Side-chain replacements in a minibinder against a bacterial amidase

Target, a bacterial N-acetylmuramoyl-L-alanine amidase (possibly a single domain): MRKIDYIVVHCTGTYPYATVEGMKMHWKSLGWKNPGYHIVIRTDGSVVRLADNEEITNGVKGYNVKSLHVAYIGGIKRNGRPGCTLTEDQELSLATVLSQWSKKYPDAKIVGHRDLSPDADGDGVIEECEWVKQCPCFNVQDFLKTYNITHHGKD

Starting binder, 63 residues: NEEDREKEFQYYYYQFLQIRDQDDGLSDEELLENFLKYLRYMVKERGEEYYEALKAFIKAKMQ

Modelled complex:
């Protein structure tokens, strides 16, 4: 069993209208053999498994060997700027996934993509840099508290 | 290749139509400009000729 140090929460960095099929086209165009995430959550809350937890996916350069990745489809507002597009159904599904993973990997730290991307902090000049600084476009620690996931830091 | 490019163009056209359906007071031109700007920054593996061709494709489909 892979040692998992991080459970990383993402948005896909897309409009909410993006599809799993479209993301697969994009990953294919990059020459990727593996998907970007283990699980992706559609805007209606449906959960799609993209890779087994023992497989490495391409979620965050430099961290992937010891990480699991879950993403919700979204993160780009209609005006083309990053922002939280998380639907209520996506929230519930995400909470379920994180609850399950926190139990299976109790030593893993649950973080947002932006918490692992320090290089984006000082030199973001363009929209890409702002997206990375914001992904998943909400505070993951507040989310964990709201849904009472992993009691790390409670005691 | 050309078949994959055609599929990508059709996918992006249908995505743009969804953006239009949720119109928040922006013109079609403004929405298309924002969409293409997004693609240039977030799906940056393409050259500028790709995005000009995509723009023309979407405009032709909208007529």
């Amino acid at each position: 069993m892979r040692k998992i140090d991080y459970i990383v929460v993402h948005c896909t960095g897309t409009y909410p209208y993006a599809t799993v099929e479209g993301m697969k086209m994009h990953w294919k165009s990059l020459g990727w053999k593996n998907p970007g995430y283990h699980i992706v959550i559609r805007t209606d809350g449906s959960v799609v498994r993209l890779a087994d937890n023992e497989e490495i996916t391409n979620g965050v350069k430099g961290y992937n060997v010891k990480s699991l990745h879950v993403a919700y489809i979204g993160g780009i507002k209609r005006n083309g700027r990053p922002g939280c597009t998380l639907t209520e159904d996506q929230e519930l599904s995400l909470a379920t996934v994180l609850s399950q993973w926190s139990k299976k990997y109790p030593d893993a730290k649950i973080v947002g993509h932006r918490d692992l991307s320090p290089d984006a902090d000082g030199d973001g000049v363009i929209e890409e840099c702002e997206w990375v600084k914001q992904c998943p476009c909400f505070n993951v620690q507040d989310f964990l508290k709201t849904y009472n996931i992993t009691h790390h830091g409670k005691d | 290749n050309e078949e994959d490019r055609e599929k990508e163009f059709q996918y992006y056209y249908y995505q743009f139509l969804q953006i239009r359906d949720q119109d928040d007071g922006l013109s079609d031109e403004e929405l298309l400009e924002n969409f293409l700007k997004y693609l240039r920054y977030m799906v940056k593996e393409r050259g500028e000729e790709y995005y000009e061709a995509l723009k023309a494709f979407i405009k032709a489909k909208m007529q």

The target site comprised loop residues from Thr12 to Thr19, the helix carrying Gly22 to Leu30, a loop running from Ile76 to Gly80, and the area around Glu127. The binder faced it with helix 1, helix 2 and their connecting loop.

All structures and binding effects reported here were computed, not measured. Each design was made from and compared with the best so far, called the parent. Replacements were always in the binder.

1. Phenylalanine in place of Gln22, leucine in place of Phe35 and lysine in place of Arg46 were predicted to weaken binding. In the parent, loop residue Gln22 had contacted target Arg78, while in helix 2 Phe35 had packed against target Tyr15 and Arg46 had grazed target Ser29. The new complex could not be modelled reliably, so the responsible replacement was not identified.

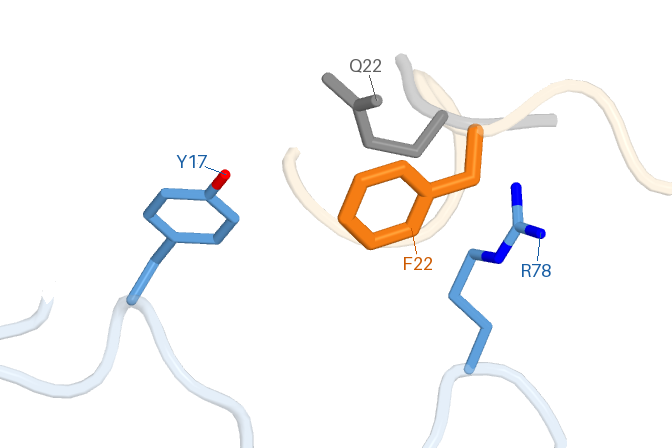
Phenylalanine in place of Gln22 near target Tyr17 and Arg78, with the old side chain gray, the new one orange and target residues blue. Each close-up shows one of several predicted models, with close polar atoms joined by dashes; the text follows the consensus of the predictions, so the two can differ.

2. With leucine in place of Glu8, the modelled binder appeared much stronger. The helix 1 glutamate had hardly reached target Met25 and Ser29, whereas leucine packed against Met25 and His26, a surface that probably suited a nonpolar side chain better. Binder Asp4 gained a salt bridge to target Lys28, and binder Tyr12 and Met42 engaged His26, although contacts with target Gly13 were lost. This design became the parent.

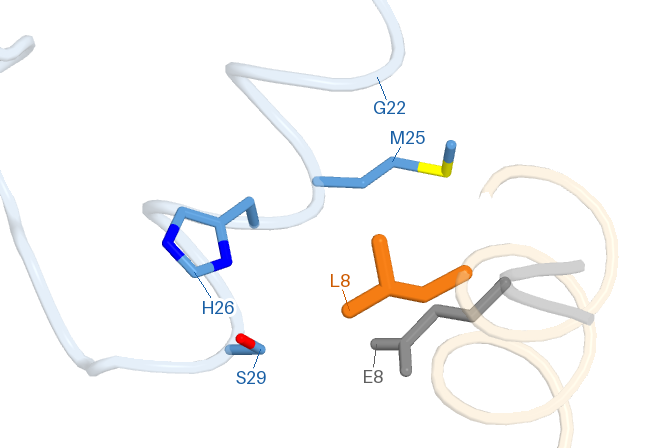
Leucine in place of Glu8, with target Gly22, Met25, His26 and Ser29.

3. Methionine in place of Tyr12, arginine in place of Ile19 and asparagine in place of Glu45 left the computed hold on the target far looser. No dependable pose emerged. Methionine lacked the hydroxyl for Tyr12's hydrogen bond to target His26, and arginine put a charge where Ile19 had packed against target Tyr15 and Tyr17. Either could have mattered more than the change at Glu45, which only brushed target Leu30.

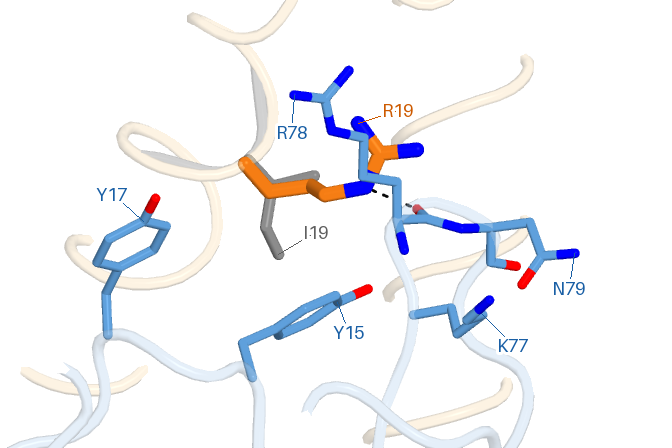
Arginine in place of Ile19, with target Tyr15, Tyr17 and Arg78.

4. Tyrosine in place of Met42 was expected to weaken the complex. The ring kept this helix 2 position against target His26 and also reached Thr14, while binder Tyr38 regained a hydrogen bond to the target Gly13 backbone. However, binder Arg46 lost the bond it made in the parent to the target Ser29 backbone, which may have offset those gains.

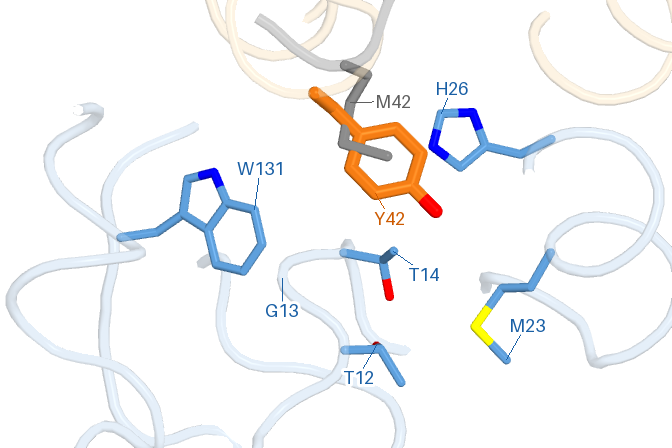
Tyrosine in place of Met42, with target Gly13, Thr14 and His26.

5. Glutamate in place of Asp4, histidine in place of Phe35 and tyrosine in place of Glu45 were predicted to weaken binding greatly. The binder could not be placed with confidence. Glutamate preserved the charge that had paired with target Lys28, and Glu45 had been peripheral, so the more polar ring facing target Tyr15 was a plausible but unisolated cause.

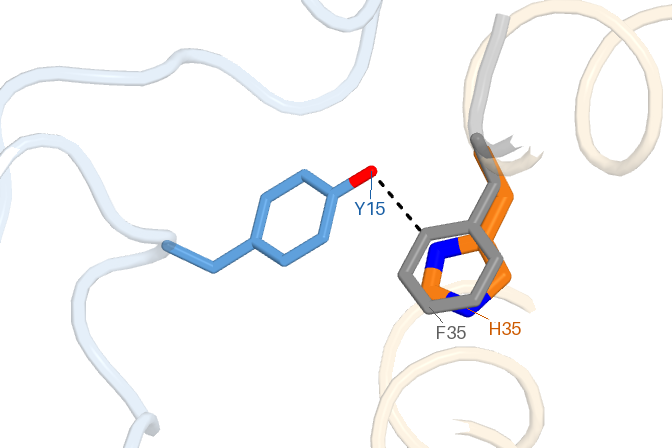
Histidine in place of Phe35, with target Tyr15.

6. The variant with tryptophan in place of Tyr11 was, as modelled, a much weaker binder. In helix 1, Tyr11 had lain against target Ala18, Thr19, Gly22 and Met25 and hydrogen-bonded to the Thr19 backbone. This replacement alone left no reliable pose, suggesting that the niche needed tyrosine's shape, its hydroxyl or both.

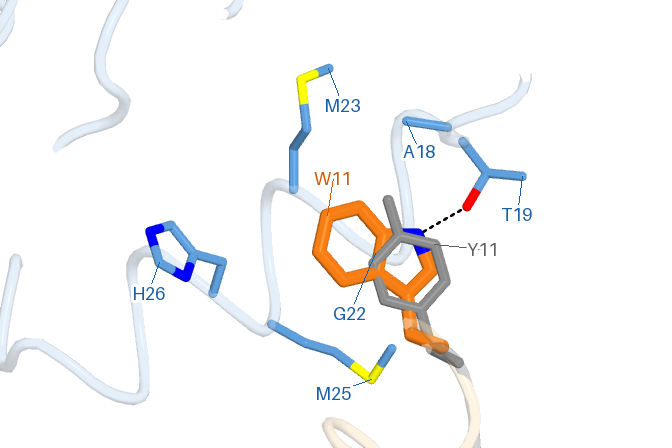
Tryptophan in place of Tyr11, with target Ala18, Thr19, Gly22 and Met25.

7. Isoleucine in place of Leu8, leucine in place of Tyr11 and glycine in place of Lys37 sharply loosened the predicted hold. The pose was again uncertain. Leucine could not supply Tyr11's bond to target Thr19, consistent with design 6. Isoleucine also altered the shape presented to target Met25 and His26, and glycine may have destabilized helix 2, although Lys37 had made no steady contact.

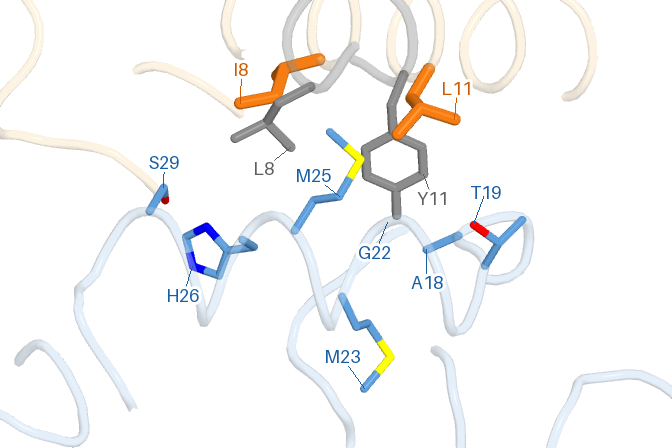
Leucine in place of Tyr11 and isoleucine in place of Leu8, with target Thr19, Gly22, Met25 and His26.

8. Serine in place of Asp4, arginine in place of Lys7 and phenylalanine in place of Met42 were expected to weaken the complex considerably. Arg7 formed a salt bridge with target Glu21, and Phe42 packed against target Gly13, Thr14 and His26. These gains apparently did not compensate for losing the salt bridge to target Lys28, the contacts of binder Leu8 and Tyr12 with His26, and Arg46's bond to the target Ser29 backbone.

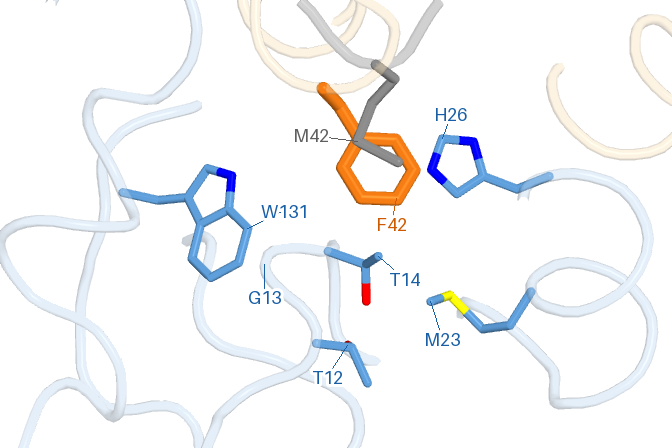
Phenylalanine in place of Met42, with target Gly13, Thr14 and His26.

9. Arginine in place of Gln18, tryptophan in place of Phe35 and alanine in place of Arg46 were predicted to reduce binding greatly. No trustworthy pose was obtained. The parent residues had rested against target Tyr17, Tyr15 and the Ser29–Leu30 pair, respectively, and alanine could not reproduce arginine's side-chain hydrogen bonding. As in designs 1 and 5, Phe35 was replaced alongside other residues, so its importance remained an inference.

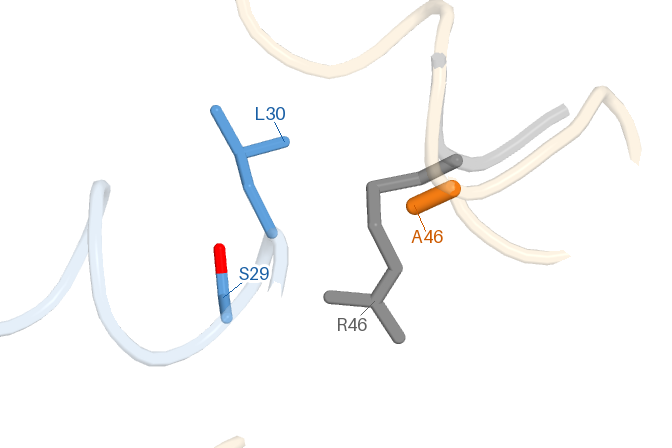
Alanine in place of Arg46, with target Ser29 and Leu30.

10. With methionine in place of Gln15 and arginine in place of both Lys37 and Tyr41, the modelled binder appeared weaker. Met15 turned a marginal contact into packing against target Tyr15 and Ala18, while Arg37 made no lasting contact. Position 41 traded packing on target Trp131 for a hydrogen bond to the Gly80 backbone, close to the like-charged Arg81. That repulsion may have contributed, as may the departure of binder Leu8 and Met42 from target His26.

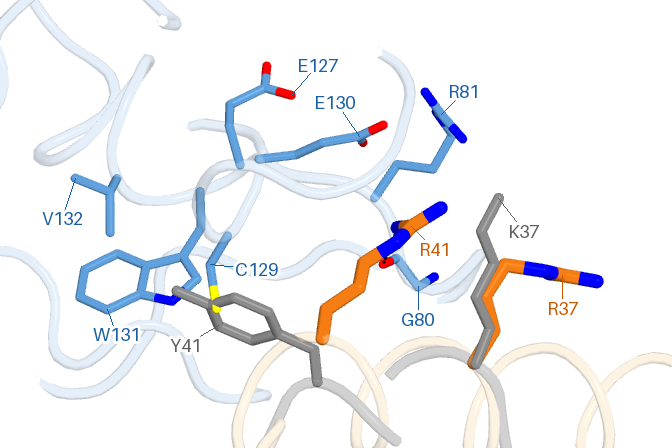
Arginine in place of Tyr41 and Lys37, with target Gly80, Arg81 and Trp131.

11. Tryptophan in place of Tyr38 left the computed hold much looser. Like tyrosine, it packed against target Thr14, Tyr15 and Ile76, and it added a hydrogen bond to the Gly13 backbone. Binder Val43 reached target His26, but Tyr12 and Met42 lost contact with it, and Arg46 lost its bond to the target Ser29 backbone. In this parent, the larger ring seemed to shift the rest of the interface.

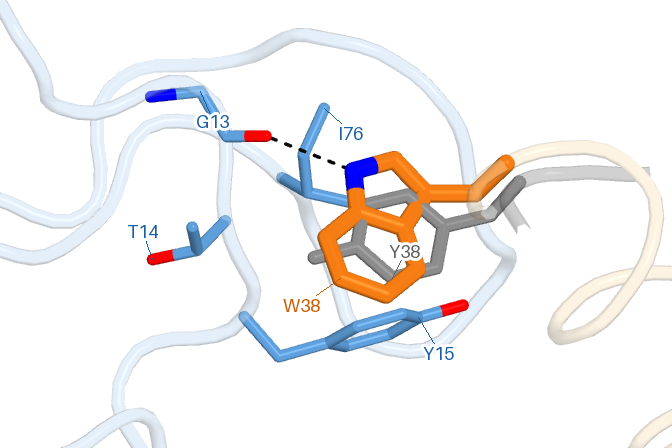
Tryptophan in place of Tyr38, with target Gly13, Thr14, Tyr15 and Ile76.

12. Isoleucine in place of Gln15 and asparagine in place of both Gln22 and Arg46 were expected to weaken the complex. Ile15 packed against target Tyr15 and Tyr17, but the shorter Asn22 lost target Tyr17 and the hydrogen bond to Arg78, and Asn46 made no steady contact. Binder Leu8 and Tyr12 also left target His26. These losses probably outweighed the new packing.

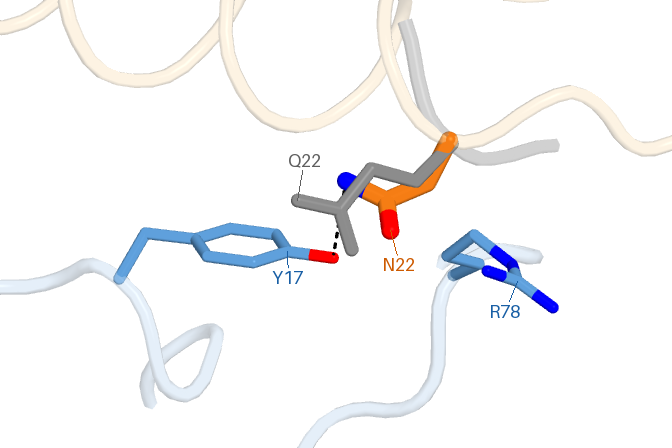
Asparagine in place of Gln22, with target Tyr17 and Arg78.

13. Methionine in place of Gln15, tyrosine in place of Met42 and asparagine in place of Arg46 were predicted to strengthen binding greatly. Met15 packed against target Tyr15 and Ala18, and Tyr42 spanned target Thr14 and His26. Asn46 packed less than arginine but kept the hydrogen bonds to target Ser29, and binder Tyr38 bonded to the target Gly13 backbone.

Each replacement had appeared in a design predicted to be weaker, so the benefit seemed to depend on the combination. Asparagine perhaps accommodated Tyr42 better than arginine had in design 4. This design became the parent.

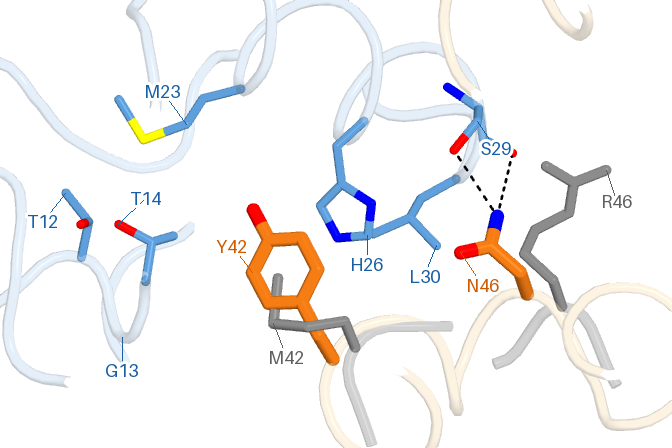
Tyrosine in place of Met42 and asparagine in place of Arg46, with target Thr14, His26 and Ser29.

14. The variant with glutamate in place of Asp4, tryptophan in place of Tyr38 and histidine in place of Asn46 was modelled as a weaker binder. Glu4 kept the salt bridge to target Lys28, and Trp38 reproduced tyrosine's contacts. His46, however, failed to hold target Ser29, and binder Leu8 and Tyr12 disengaged from target His26. A looser fit along that target helix was the likeliest explanation.

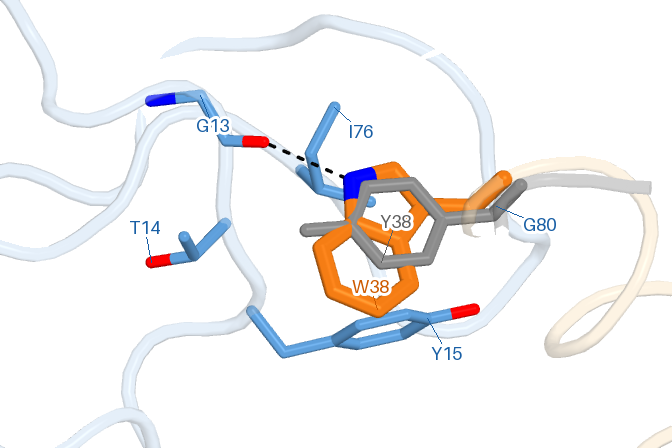
Tryptophan in place of Tyr38, with target Gly13, Thr14, Tyr15 and Ile76.

15. Threonine in place of Gln22, serine in place of Asp23 and threonine in place of Asp24 left the predicted hold far looser. In the binder loop, Thr22 hydrogen-bonded to target Tyr17 and Arg78 but lost glutamine's packing, and position 23 stayed marginal. Neutral Thr24 gave up aspartate's salt bridge and packing with Arg78, probably the main cost.

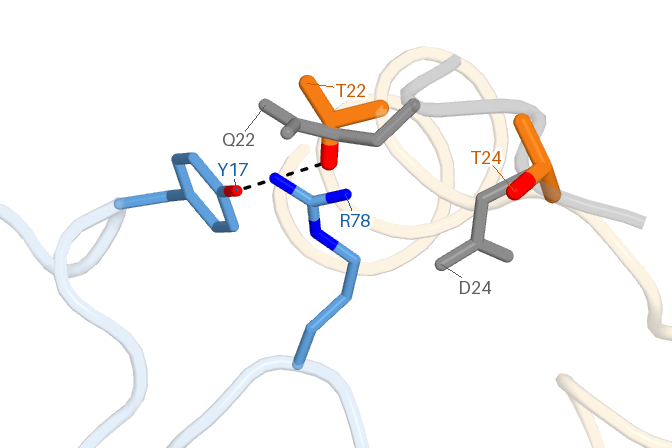
Threonine in place of Gln22 and Asp24, with target Tyr17 and Arg78.

16. Glutamate in place of Leu26 was expected to leave the complex essentially unchanged. The loop leucine had only skimmed target Arg78, and glutamate formed a salt bridge with it. Because binder Asp24 already paired with that arginine, another acid may have added little. The parent was retained.

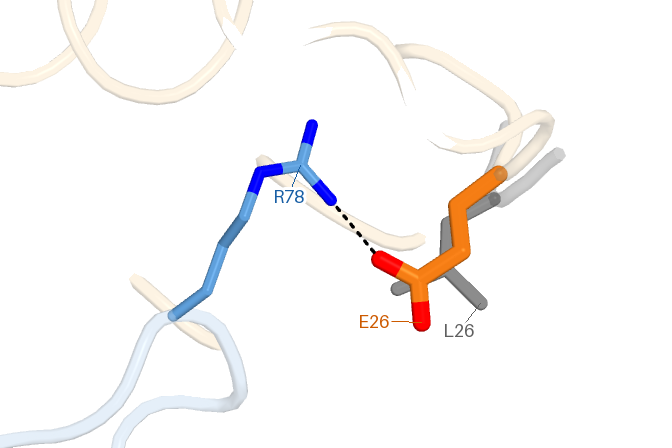
Glutamate in place of Leu26, with target Arg78.

17. Aspartate in place of Tyr14, tryptophan in place of Tyr38 and arginine in place of Tyr41 were predicted to strengthen binding. Position 14 had no steady contact before or after, and Trp38 kept tyrosine's contacts, this time without disturbing those at target His26. Arg41 exchanged target Trp131 for a hydrogen bond to the Gly80 backbone and packing against Glu127, without the close approach to Arg81 seen in design 10. That placement may have helped, but no replacement could be credited individually. All were carried forward.

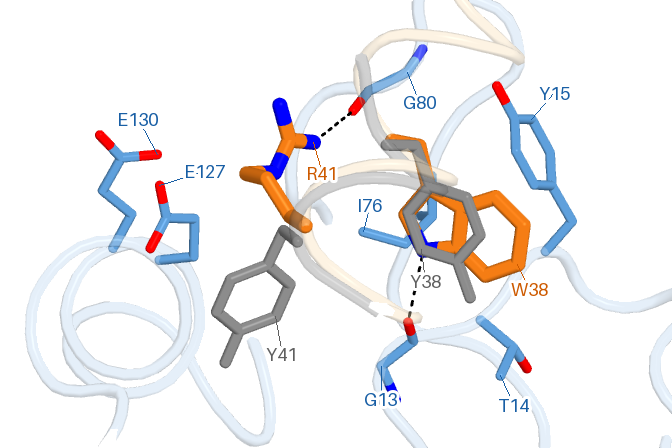
Tryptophan in place of Tyr38 and arginine in place of Tyr41, with target Gly13, Tyr15, Ile76, Gly80 and Glu127.

Design 17 was the best overall, with a confidently modelled interface and far stronger predicted binding than the start. It carried Leu8, Asp14, Met15, Trp38, Arg41, Tyr42 and Asn46.

Final binder: NEEDREKLFQYYYDMFLQIRDQDDGLSDEELLENFLKWLRRYVKENGEEYYEALKAFIKAKMQ

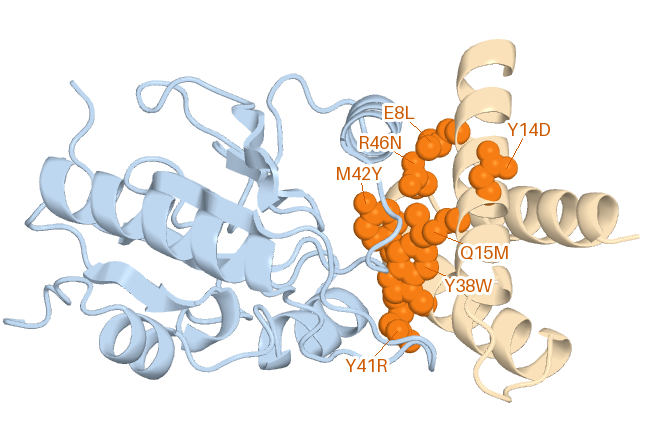
The whole final complex, with the target pale blue, the binder pale orange and side chains that differ from the start as orange spheres.

The predictions favored a close fit along the target helix: leucine at binder position 8 against Met25 and His26, tyrosine at 11 reaching the Thr19 backbone, tyrosine at 12 bonding to His26, and an acid at 4 facing Lys28. Tyrosine at 42 was favored in combination with methionine at 15 and asparagine at 46, which bonded to target Ser29.

Around target Tyr15, the predictions favored nonpolar packing from binder Met15, Ile19 and Phe35 and an aromatic ring at 38. Tryptophan there, like arginine at 41, suited only some backgrounds. Target Arg78 appeared to need an acid at binder position 24, with no evident gain from another.

The changes to avoid were replacing Tyr11, neutralizing the binder loop and, less certainly, replacing Phe35. New contacts did not improve predicted binding in any design where Leu8 or Tyr12 lost its hold on target His26.